A nanobody against Metallo-beta-lactamase domain-containing protein 1, round by round

The target is Metallo-beta-lactamase domain-containing protein 1 from Archaea, and the sequence may be one domain of it. The binder is a nanobody, a single antibody domain that grips mainly with three loops, CDR1, CDR2 and CDR3. Both chains are numbered sequentially as shown.

Target sequence: MVTSVRVIFEGWLHRKDDVLLEAHSTSTLVVTEGHKVLVDTSTKEQRAPLLQGLNAAGLRPEDIDILINTHLHRDHTGNNDLFTSALKMARSEERPDASFMCITEDAEVLPGINLMHTPGHSRGSMSVVVETDDRRYVIAGDAIPTRDNLEKWRPPMINYDRSVALDSMRRIAEIADVIVPGHGNAFEPDPSSWKKR
Starting nanobody: QVQLVESGGGLVQAGDSLRLSCAASGLIRGISIMGWFRQAPGREREFVASIFWNGNTNYGTDSVKGRFAISRDNAKNTMYLQMNSLKPEDTAVYYCAAIAWDYSGRGGAYWGQGTQVTVSS

The two are predicted to dock like this:
């Protein structure tokens, strides 16, 4: 089974003095056995770059058959409306609208593609765990908003429970060879960042 | 290629029951999730229920939960929606959906053509 993970739009955060000024989620394409799975759709203002990233992968929005939202904050769902052919998924704790198929438990949705509950940033935050031939990717959404959250052992700024959020970060770091953060590009976690903390 | 065919729709009176079936056909290697959506005239398609290969279920609204029950027979690649205590508000075209893959390497989300359920008062 050939499975690939590709960041098609690298999201980003802009903060000044701990005030969040801008947030645009990363959007990640997972391809396995012809399935086209998209994880998060960034903001509406990043629509053109998102479409360019899809086009660079040889895809149009109608080619996406599964859309997964890690959670339903606006900076992760801003272009969901482009993906009218996709079966959309989010956890029930996110209180998705009726167009979503709700997820209530960890589940393998396709061979080697698993949904893992990683609460803290929001109650229904989930991560997409992807097994490839050589590495395990975790598409973390805002369970790990940026590389700095893991490297400096800081929970997401927005969270309902710091210890739950930190536990989710630890669980992701324990299994991932590569993490795709909620904002930014894929990175390999350094064990010294989170072990012994 | 995977195809989904719904059956079991029809015209019934309020308070009646119906059982919908969705049969997946083709050279199917696996099905992870099956589910039901419905669409009434002039409204957007809405989620009704889903069931994972391991039997876990989920339901869209509280008004559906408790009246509707989803089940699947993995040996037959068939999903069922038992609809009890039907109300005129349940009138819609019911679509099945599945995430499945076949032996030819094709897969993804598949949709059936829909089956009409009409509940008269």
């Amino acid at each position: 089974m050939v499975t690939s993970v590709r960041v098609i739009f690298e999201g980003w955060l802009h903060r000044k003095d701990d005030v969040l000024l801008e947030a645009h989620s990363t959007s990640t394409l997972v391809v396995t056995e012809g399935h086209k799975v998209l994880v998060d759709t960034s903001t509406k203002e990043q629509r053109a770059p998102l479409l360019q990233g899809l086009n660079a992968a040889g895809l149009r929005p109608e080619d996406i058959d599964i859309l997964i939202n890690t959670h339903l904050h606006r900076d992760h769902t801003g272009n969901n409306d482009l993906f009218t052919s996709a079966l959309k998924m989010a956890r029930s704790e996110e209180r998705p609208d009726a167009s979503f198929m709700c997820i209530t438990e960890d589940a393998e949705v396709l061979p080697g593609i698993n949904l893992m509950h990683t609460p803290g940033h929001s109650r229904g935050s989930m991560s997409v765990v992807v097994e490839t031939d050589d590495r395990r990717y975790v598409i973390a959404g805002d369970a790990i908003p940026t590389r700095d959250n893991l490297e400096k052992w800081r929970p997401p700024m927005i969270n309902y429970d710091r210890s739950v959020a930190l536990d989710s970060m630890r669980r992701i770091a324990e299994i991932a060879d590569v993490i795709v953060p909620g904002h930014g590009n894929a990175f390999e976690p350094d064990p010294s960042s989170w072990k012994k903390r | 290629q995977v195809q989904l065919v719904e059956s079991g729709g029809g015209l019934v009176q309020a308070g009646d029951s119906l059982r919908l079936s969705c049969a997946a056909s083709g050279l199917i290697r696996g099905i992870s999730i099956m589910g039901w959506f419905r669409q009434a005239p002039g409204r957007e398609r809405e989620f009704v229920a889903s069931i994972f290969w391991n039997g876990n279920t989920n339901y869209g609204t509280d008004s559906v939960k408790g009246r509707f029950a989803i089940s699947r027979d993995n040996a037959k690649n068939t999903m069922y929606l038992q609809m009890n205590s039907l109300k005129p508000e349940d009138t819609a075209v019911y679509y099945c959906a599945a995430i499945a893959w076949d032996y030819s390497g094709r897969g993804g989300a598949y949709w059936g053509q829909g089956t009409q359920v009409t509940v008269s008062s």

The site on the target mixes strands and loops. Its greasy part includes Ile66, Leu87, Met101, Ile103, Ala107, Val109 and Leu110. Around this lie polar and acidic residues, among them Glu33, His35, Asp65, Thr104 and Glu105. In the starting model, the nanobody's Ile33, Phe37, Phe47, Phe52, Ile99 and Trp101 cover greasy surface, while its Arg29 and Asn56 meet the acidic residues Glu33 and Glu105.

Every structure here is a model, and every verdict on binding is a prediction drawn from the modelled interface, not a measurement. Each round mutates the template, the design that has fared best so far, and a mutant that fares better becomes the new template.

1. What happens with Arg29 to Trp in CDR1 and Gly108 to Leu in CDR3? Arg29 forms a salt bridge with the target's Glu33, and the backbone of Gly108 hydrogen-bonds to the target's His35. Result: predicted affinity falls sharply, and the template stays. Trp29 finds no lasting partner on the target and Leu108 only grazes Asp65, although the binder's Asn58 gains a hydrogen bond to Thr104. Trp has no charge to pair with Glu33, which may be part of the cost, but the two mutations cannot be separated.

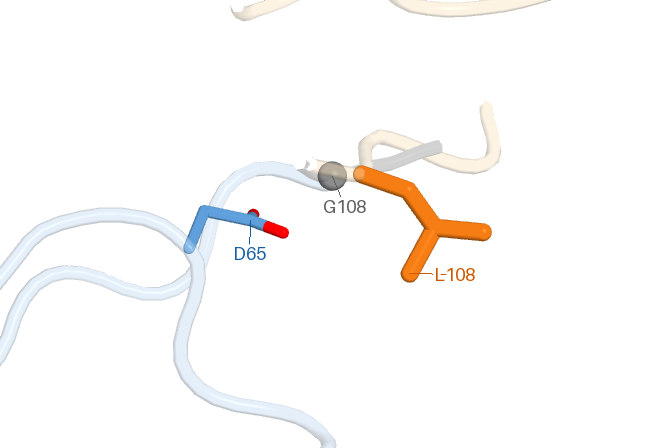
Gly108 to Leu, with the old side chain in gray, the new one in orange and the target's Asp65 in blue; the old binder is laid onto the new pose. Only one of the repeated predictions is pictured each time, with dashes for its possible hydrogen bonds; a bond that most other predictions lack is treated as absent in the text.

2. Asn58, in CDR2, packs against the target's Cys102 and Thr104. Would a greasy side chain serve better, with Asn58 to Ile? Result: the modelled interface improves, and Ile58 is carried forward. Ile58 itself makes only light contact with Cys102 and Ile103. Elsewhere, Ser32 gains a hydrogen bond to His35, Trp53 reaches Leu110, and Ile33 trades Met101 for Leu87, while Phe47 leaves Cys102 and Phe52 leaves Ala107. The contacts at position 58 do not explain the gain.

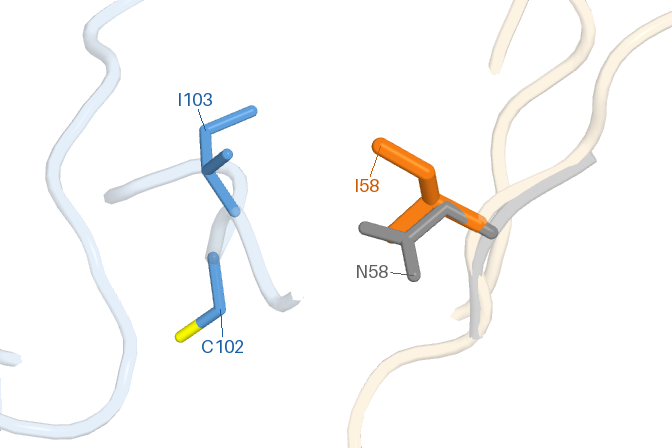
Asn58 to Ile beside the target's Cys102 and Ile103, with the old binder laid onto the new pose.

3. Two CDR3 residues change next: Ile99 to Leu and Ala109 to Thr. Ile99 packs against the target's His35, Asp65, Ile66 and Leu87, and Ala109 against Asp65. Does the pair help? Result: predicted affinity holds level, so the template stays. Leu99 keeps all its neighbors but Leu87. Thr109 packs on Leu87 and hydrogen-bonds to Asp65 through its backbone, and to that residue's backbone through its side chain. Leu and Ile are alike in size and greasiness, which may be why so little changes.

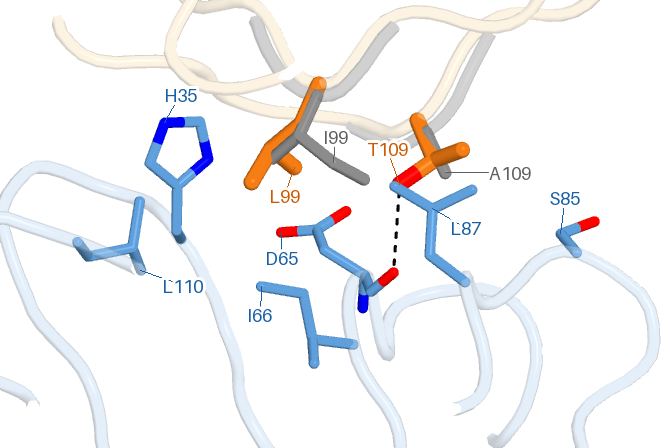
Ile99 to Leu and Ala109 to Thr, near the target's His35, Asp65, Ile66, Ser85, Leu87 and Leu110.

4. Ala109 is small and packs only on the target's Asp65. What does a longer greasy side chain do there, with Ala109 to Leu? Result: the mutation is predicted to stabilize the complex, and Leu109 is carried forward. It packs on the target's Ala86 and Leu87, and the binder's Trp101 now also packs on Gly34. The larger nonpolar side chain probably suits these nonpolar neighbors.

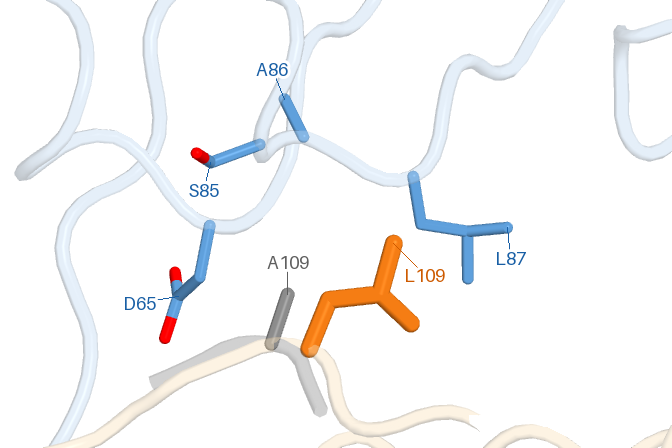
Ala109 to Leu, facing the target's Asp65, Ser85, Ala86 and Leu87.

5. Now Ile99 to Val is paired with Gly105 to Ile, both in CDR3. Ile99 still packs on the target's His35, Asp65, Ile66 and Leu87, while Gly105 lightly touches Gly34. Is there anything to gain? Result: there is no clear change in predicted affinity, and the template stays. Val99 gives up only Asp65, and Ile105 packs on Glu33. A greasy side chain against a charged one may add little.

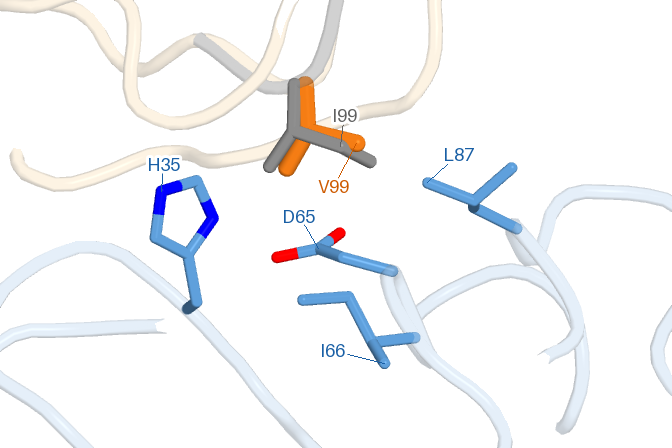
Ile99 to Val, with the target's His35, Asp65, Ile66 and Leu87.

6. Thr57 in CDR2 brushes the target's Glu105, and Leu109 packs on Ala86 and Leu87. What follows from Thr57 to Ser together with Leu109 to Asn? Result: the modelled interface deteriorates badly, and the template stays. Ser57 has no lasting contact. Asn109 packs on Asp65 and hydrogen-bonds to it through its backbone, while its side chain bonds to the backbones of Asp65 and Ser85. Phe47 gains Phe100, but Ser32 loses His35, Trp53 loses Leu110 and Trp101 loses Gly34. Polar Asn probably cannot replace the greasy packing of Leu, though the mutations came as a pair.

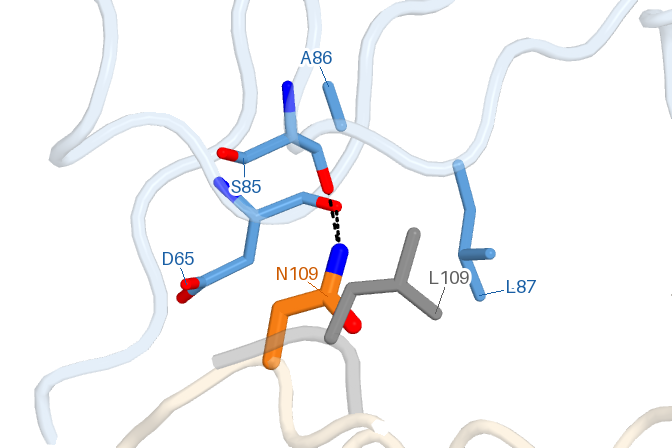
Leu109 to Asn, near the target's Asp65, Ser85, Ala86 and Leu87.

7. Ile33, in CDR1, packs on the target's Leu87. How much does one carbon matter, with Ile33 to Val? Result: predicted affinity drops by a large margin, and the template stays. Val33 makes only light contact with Leu87, Met101 and Val109. The shorter side chain probably fills this greasy spot less well.

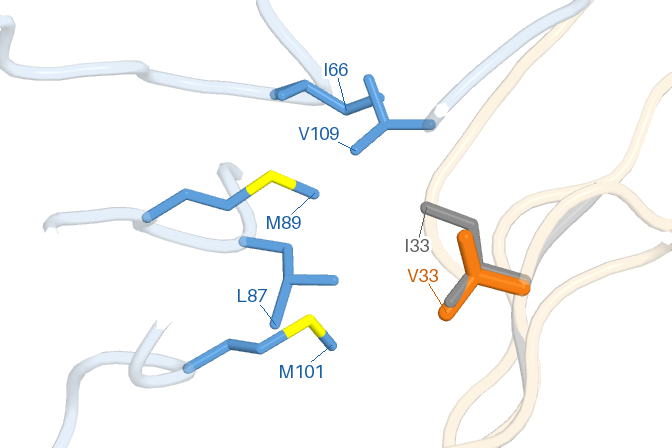
Ile33 to Val, among the target's Ile66, Leu87, Met89, Met101 and Val109.

8. Ser32 in CDR1 hydrogen-bonds to the target's His35, and Ile58 in CDR2 packs on Ile103. What becomes of the complex with Ser32 to Ala and Ile58 to Asn? Result: the pair is predicted to destabilize it strongly, and the template stays. The whole pose shifts. Ala32 merely skims Glu108, while Asn58 packs on Cys102 and Thr104. Ile33 moves from Leu87 to Met101, Phe52 loses Met101 and Trp53 loses Leu110. Ala has no polar group to replace Ser32's hydrogen bond, which may contribute, but the blame cannot be divided.

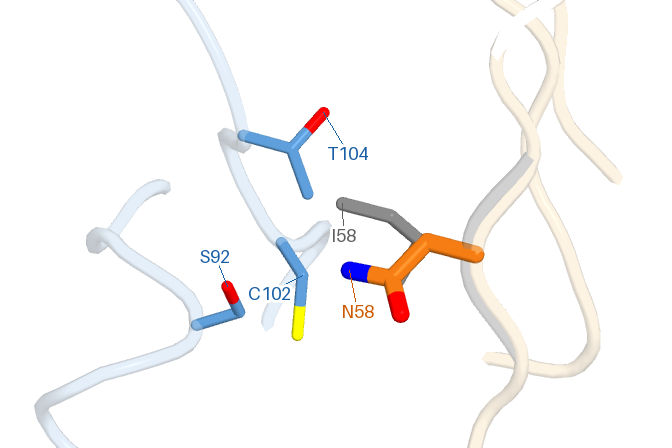
Ile58 to Asn, with the target's Ser92, Cys102 and Thr104; the old binder is laid onto the new pose.

9. Asn56, in CDR2, hydrogen-bonds to the target's Glu105 in the starting model but has no lasting contact in the current template. Can it become greasy, with Asn56 to Val? Result: predicted affinity falls, and the template stays. Val56 touches Glu105 only lightly, and Trp101 loses Gly34. A nonpolar side chain is probably a poor match for an acidic neighbor.

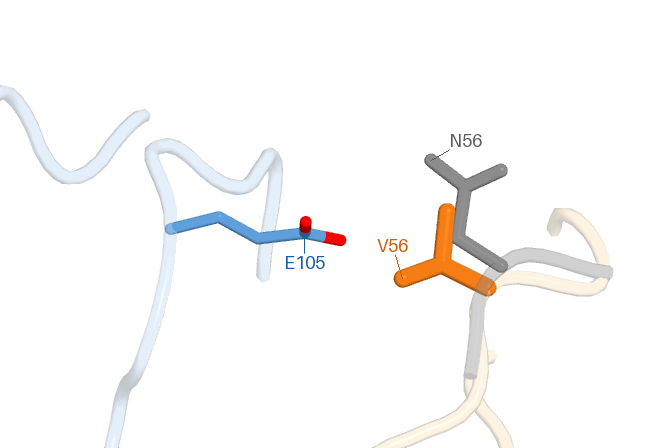
Asn56 to Val, beside the target's Glu105.

10. Gly107, in CDR3, shares a backbone-to-backbone hydrogen bond with the target's Gly34. Is there room for a large ring, with Gly107 to Tyr? Result: the modelled interface deteriorates severely, and the template stays. Tyr107 packs on Gly34 and His35, but the backbone bond is gone. So are Phe47's backbone bond to Ala98, Ile99's packing on His35 and Leu109's on Ala86. The bulky ring probably crowds a place that suits glycine.

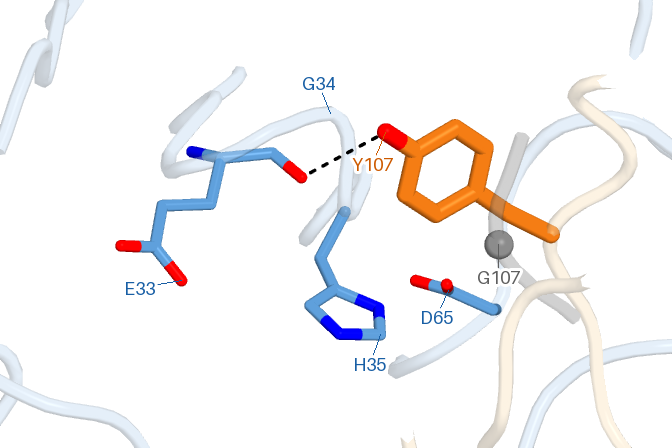
Gly107 to Tyr, near the target's Glu33, Gly34, His35 and Asp65.

11. Leu109 packs on the target's Ala86 and Leu87. Could a smaller, more polar residue hold the same place, with Leu109 to Thr alone? Result: the mutation is predicted to destabilize the complex strongly, and the template stays. Thr109's side chain hydrogen-bonds to the backbone of Asp65, but the packing on Ala86 and Leu87 disappears, as does Trp101's on Gly34. The new polar contact probably does not repay the lost greasy ones.

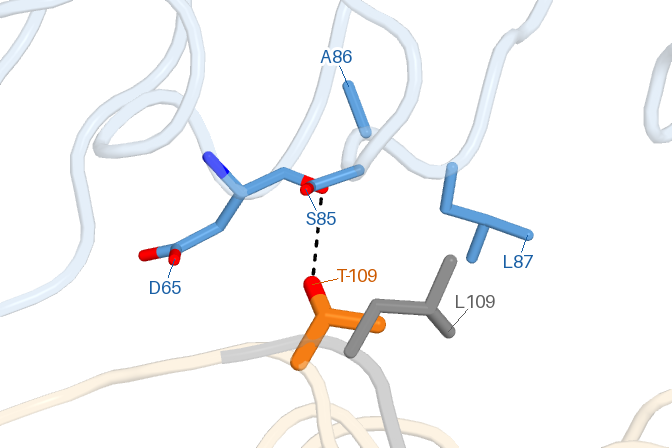
Leu109 to Thr, with the target's Asp65, Ser85, Ala86 and Leu87.

12. Arg29 pairs with the target's Glu33 in the starting model, yet in the current template it has no lasting contact. Is it then free to change, with Arg29 to Thr? Result: predicted affinity falls steeply, and the template stays. Thr29 has no lasting contact either, and Trp101 even gains a hydrogen bond to His35, so the contacts do not explain the loss. Removing a positive charge near acidic Glu33 is one possible reason.

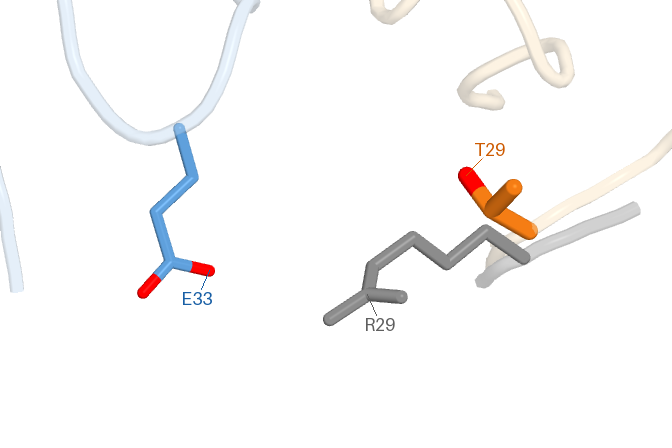
Arg29 to Thr, with the target's Glu33.

13. Ile33 packs on the target's Leu87, and Thr57 brushes Glu105. What do Ile33 to Met and Thr57 to Arg do together? Result: the modelled interface is far poorer, and the template stays. Met33 packs on Met101 instead, and Arg57 finds no lasting partner. Ile99 loses Asp65 and Leu87, and Trp101 loses Gly34. Met's longer, more flexible side chain may fit less well than Ile, but Arg57 could share the blame.

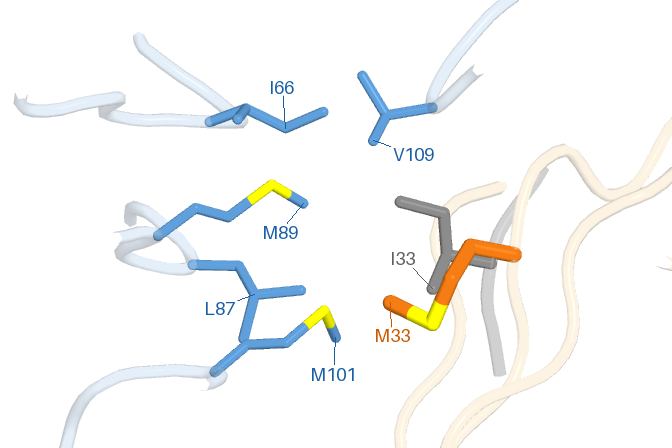
Ile33 to Met, among the target's Ile66, Leu87, Met89, Met101 and Val109.

14. Arg106, in CDR3, makes only slight contact with the target's Gly34. Does its charge matter, with Arg106 to Ser? Result: predicted affinity is essentially unchanged, and the template stays. Ser106 makes the same slight contact. A side chain that engages so little can probably be replaced at little cost.

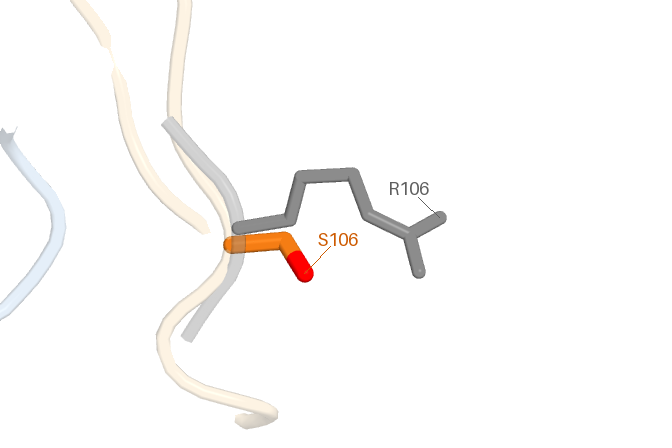
Arg106 to Ser, where no target residue is close enough to be drawn.

15. Ser50, in CDR2, packs on the target's Met101. Would an aromatic ring cover more surface, with Ser50 to Tyr? Result: the mutation is predicted to destabilize the complex, and the template stays. Tyr50 does cover both Leu87 and Met101, but Ile33 loses its packing on Leu87. The larger residue probably competes with Ile33 for the same space.

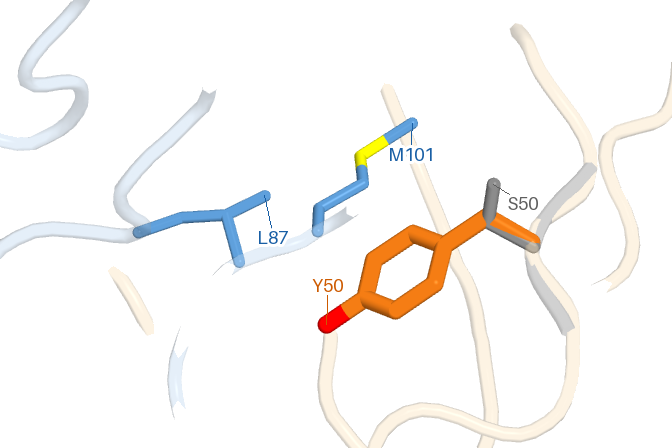
Ser50 to Tyr, against the target's Leu87 and Met101.

16. Arg29 still shows no lasting contact in the template. Does a still smaller polar residue do any better there, with Arg29 to Ser? Result: predicted affinity falls by a wide margin, and the template stays. Ser29 has no lasting contact, Ser32 loses its hydrogen bond to the target's His35, and Trp101 loses Gly34. As with Thr, the missing positive charge near Glu33 may matter.

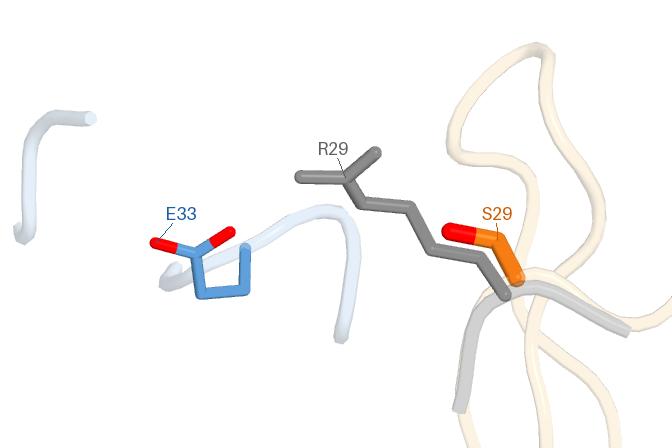
Arg29 to Ser, with the target's Glu33.

17. Two CDR2 residues change together: Asn54 to Thr and Ile58 to Asn. Asn54 lightly touches the target's Glu108, and Ile58 packs on Ile103. Where does this lead? Result: the modelled interface improves, and both mutations are carried forward. Thr54 keeps the same light touch. Asn58 packs on Cys102, and its side chain hydrogen-bonds to Thr104's backbone and side chain. Ser32 trades His35 for Val109's backbone and Leu110, Ile33 trades Leu87 for Met101, and Ile99 loses Asp65. Polar Asn probably suits Thr104, but the gain belongs to the pair.

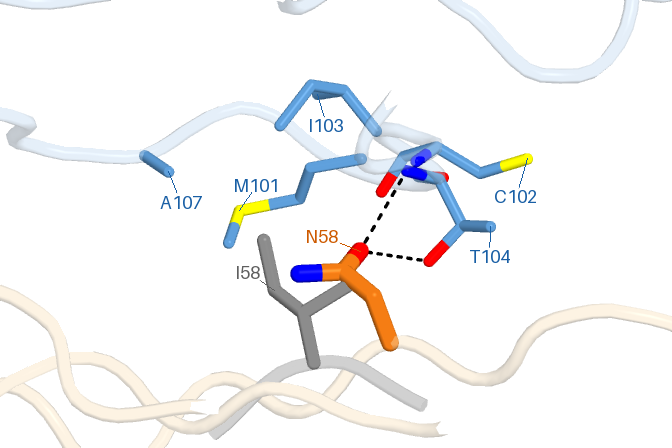
Ile58 to Asn, near the target's Met101, Cys102, Ile103, Thr104 and Ala107.

18. Ser50 packs on the target's Met101, and Gly105 lightly touches Glu33 and Gly34. Can positive charge help, with Ser50 to Arg and Gly105 to Lys? Result: predicted affinity falls heavily, and the template stays. Arg50 still packs on Met101 and its side chain hydrogen-bonds to Cys102's backbone, while Lys105 gains nothing over Gly. Phe47 loses Cys102, and Phe52 loses Met101 and Glu108. A large charged residue at position 50 may disturb the greasy packing, though the mutations were not tested apart.

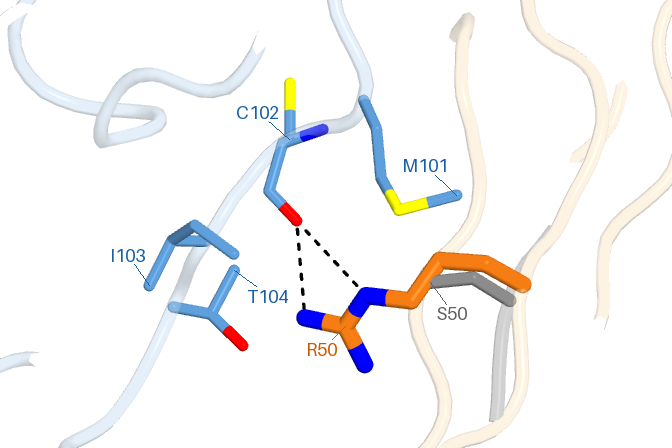
Ser50 to Arg, with the target's Met101, Cys102, Ile103 and Thr104.

The best design is therefore the template set in round 17. It differs from the start by Asn54 to Thr and Ala109 to Leu, with position 58 back to Asn, and its predicted affinity is far higher than the start's.

Final nanobody: QVQLVESGGGLVQAGDSLRLSCAASGLIRGISIMGWFRQAPGREREFVASIFWTGNTNYGTDSVKGRFAISRDNAKNTMYLQMNSLKPEDTAVYYCAAIAWDYSGRGGLYWGQGTQVTVSS

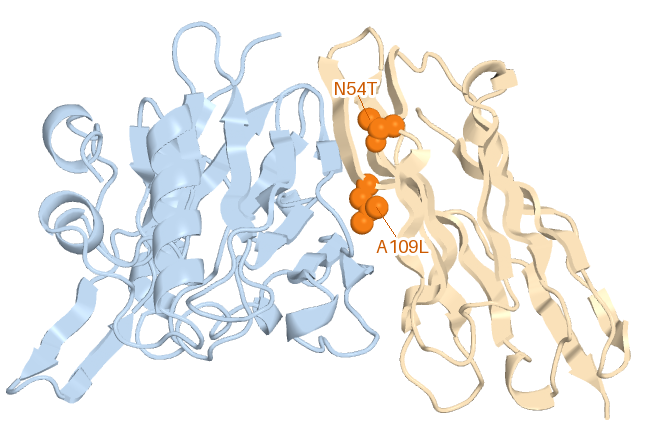
The whole final complex, with the target in pale blue, the binder in pale orange and the side chains that differ from the start as orange spheres.

What does this target want from a binder? The predictions favor a greasy center with polar contacts around it. At position 109, Leu is the clearest lesson: it improves on Ala by itself, and Thr in its place costs much. Position 33 favors Ile, since Val alone fares far worse and Met does too, though alongside another mutation. Position 99 seems to tolerate Ile, Leu or Val, each tested only in a pair.

Near the target's Glu33, the predictions favor keeping Arg29. Every replacement fares far worse, and the final model shows the salt bridge again. Asn56 is favored over Val beside Glu105, and in the final model it hydrogen-bonds there. Position 58 stays open: Ile helps in one setting, while Asn returns in a winning pair and in a losing one.

Small residues matter too. Gly107 is best left without a side chain, and Ser50 is favored over Tyr and probably over Arg. Gly108 is safer kept, though its only test was paired with the loss of Arg29. Position 106 appears free to vary. Above all, avoid trading greasy packing for a few new hydrogen bonds, or adding bulk where the fit is already close.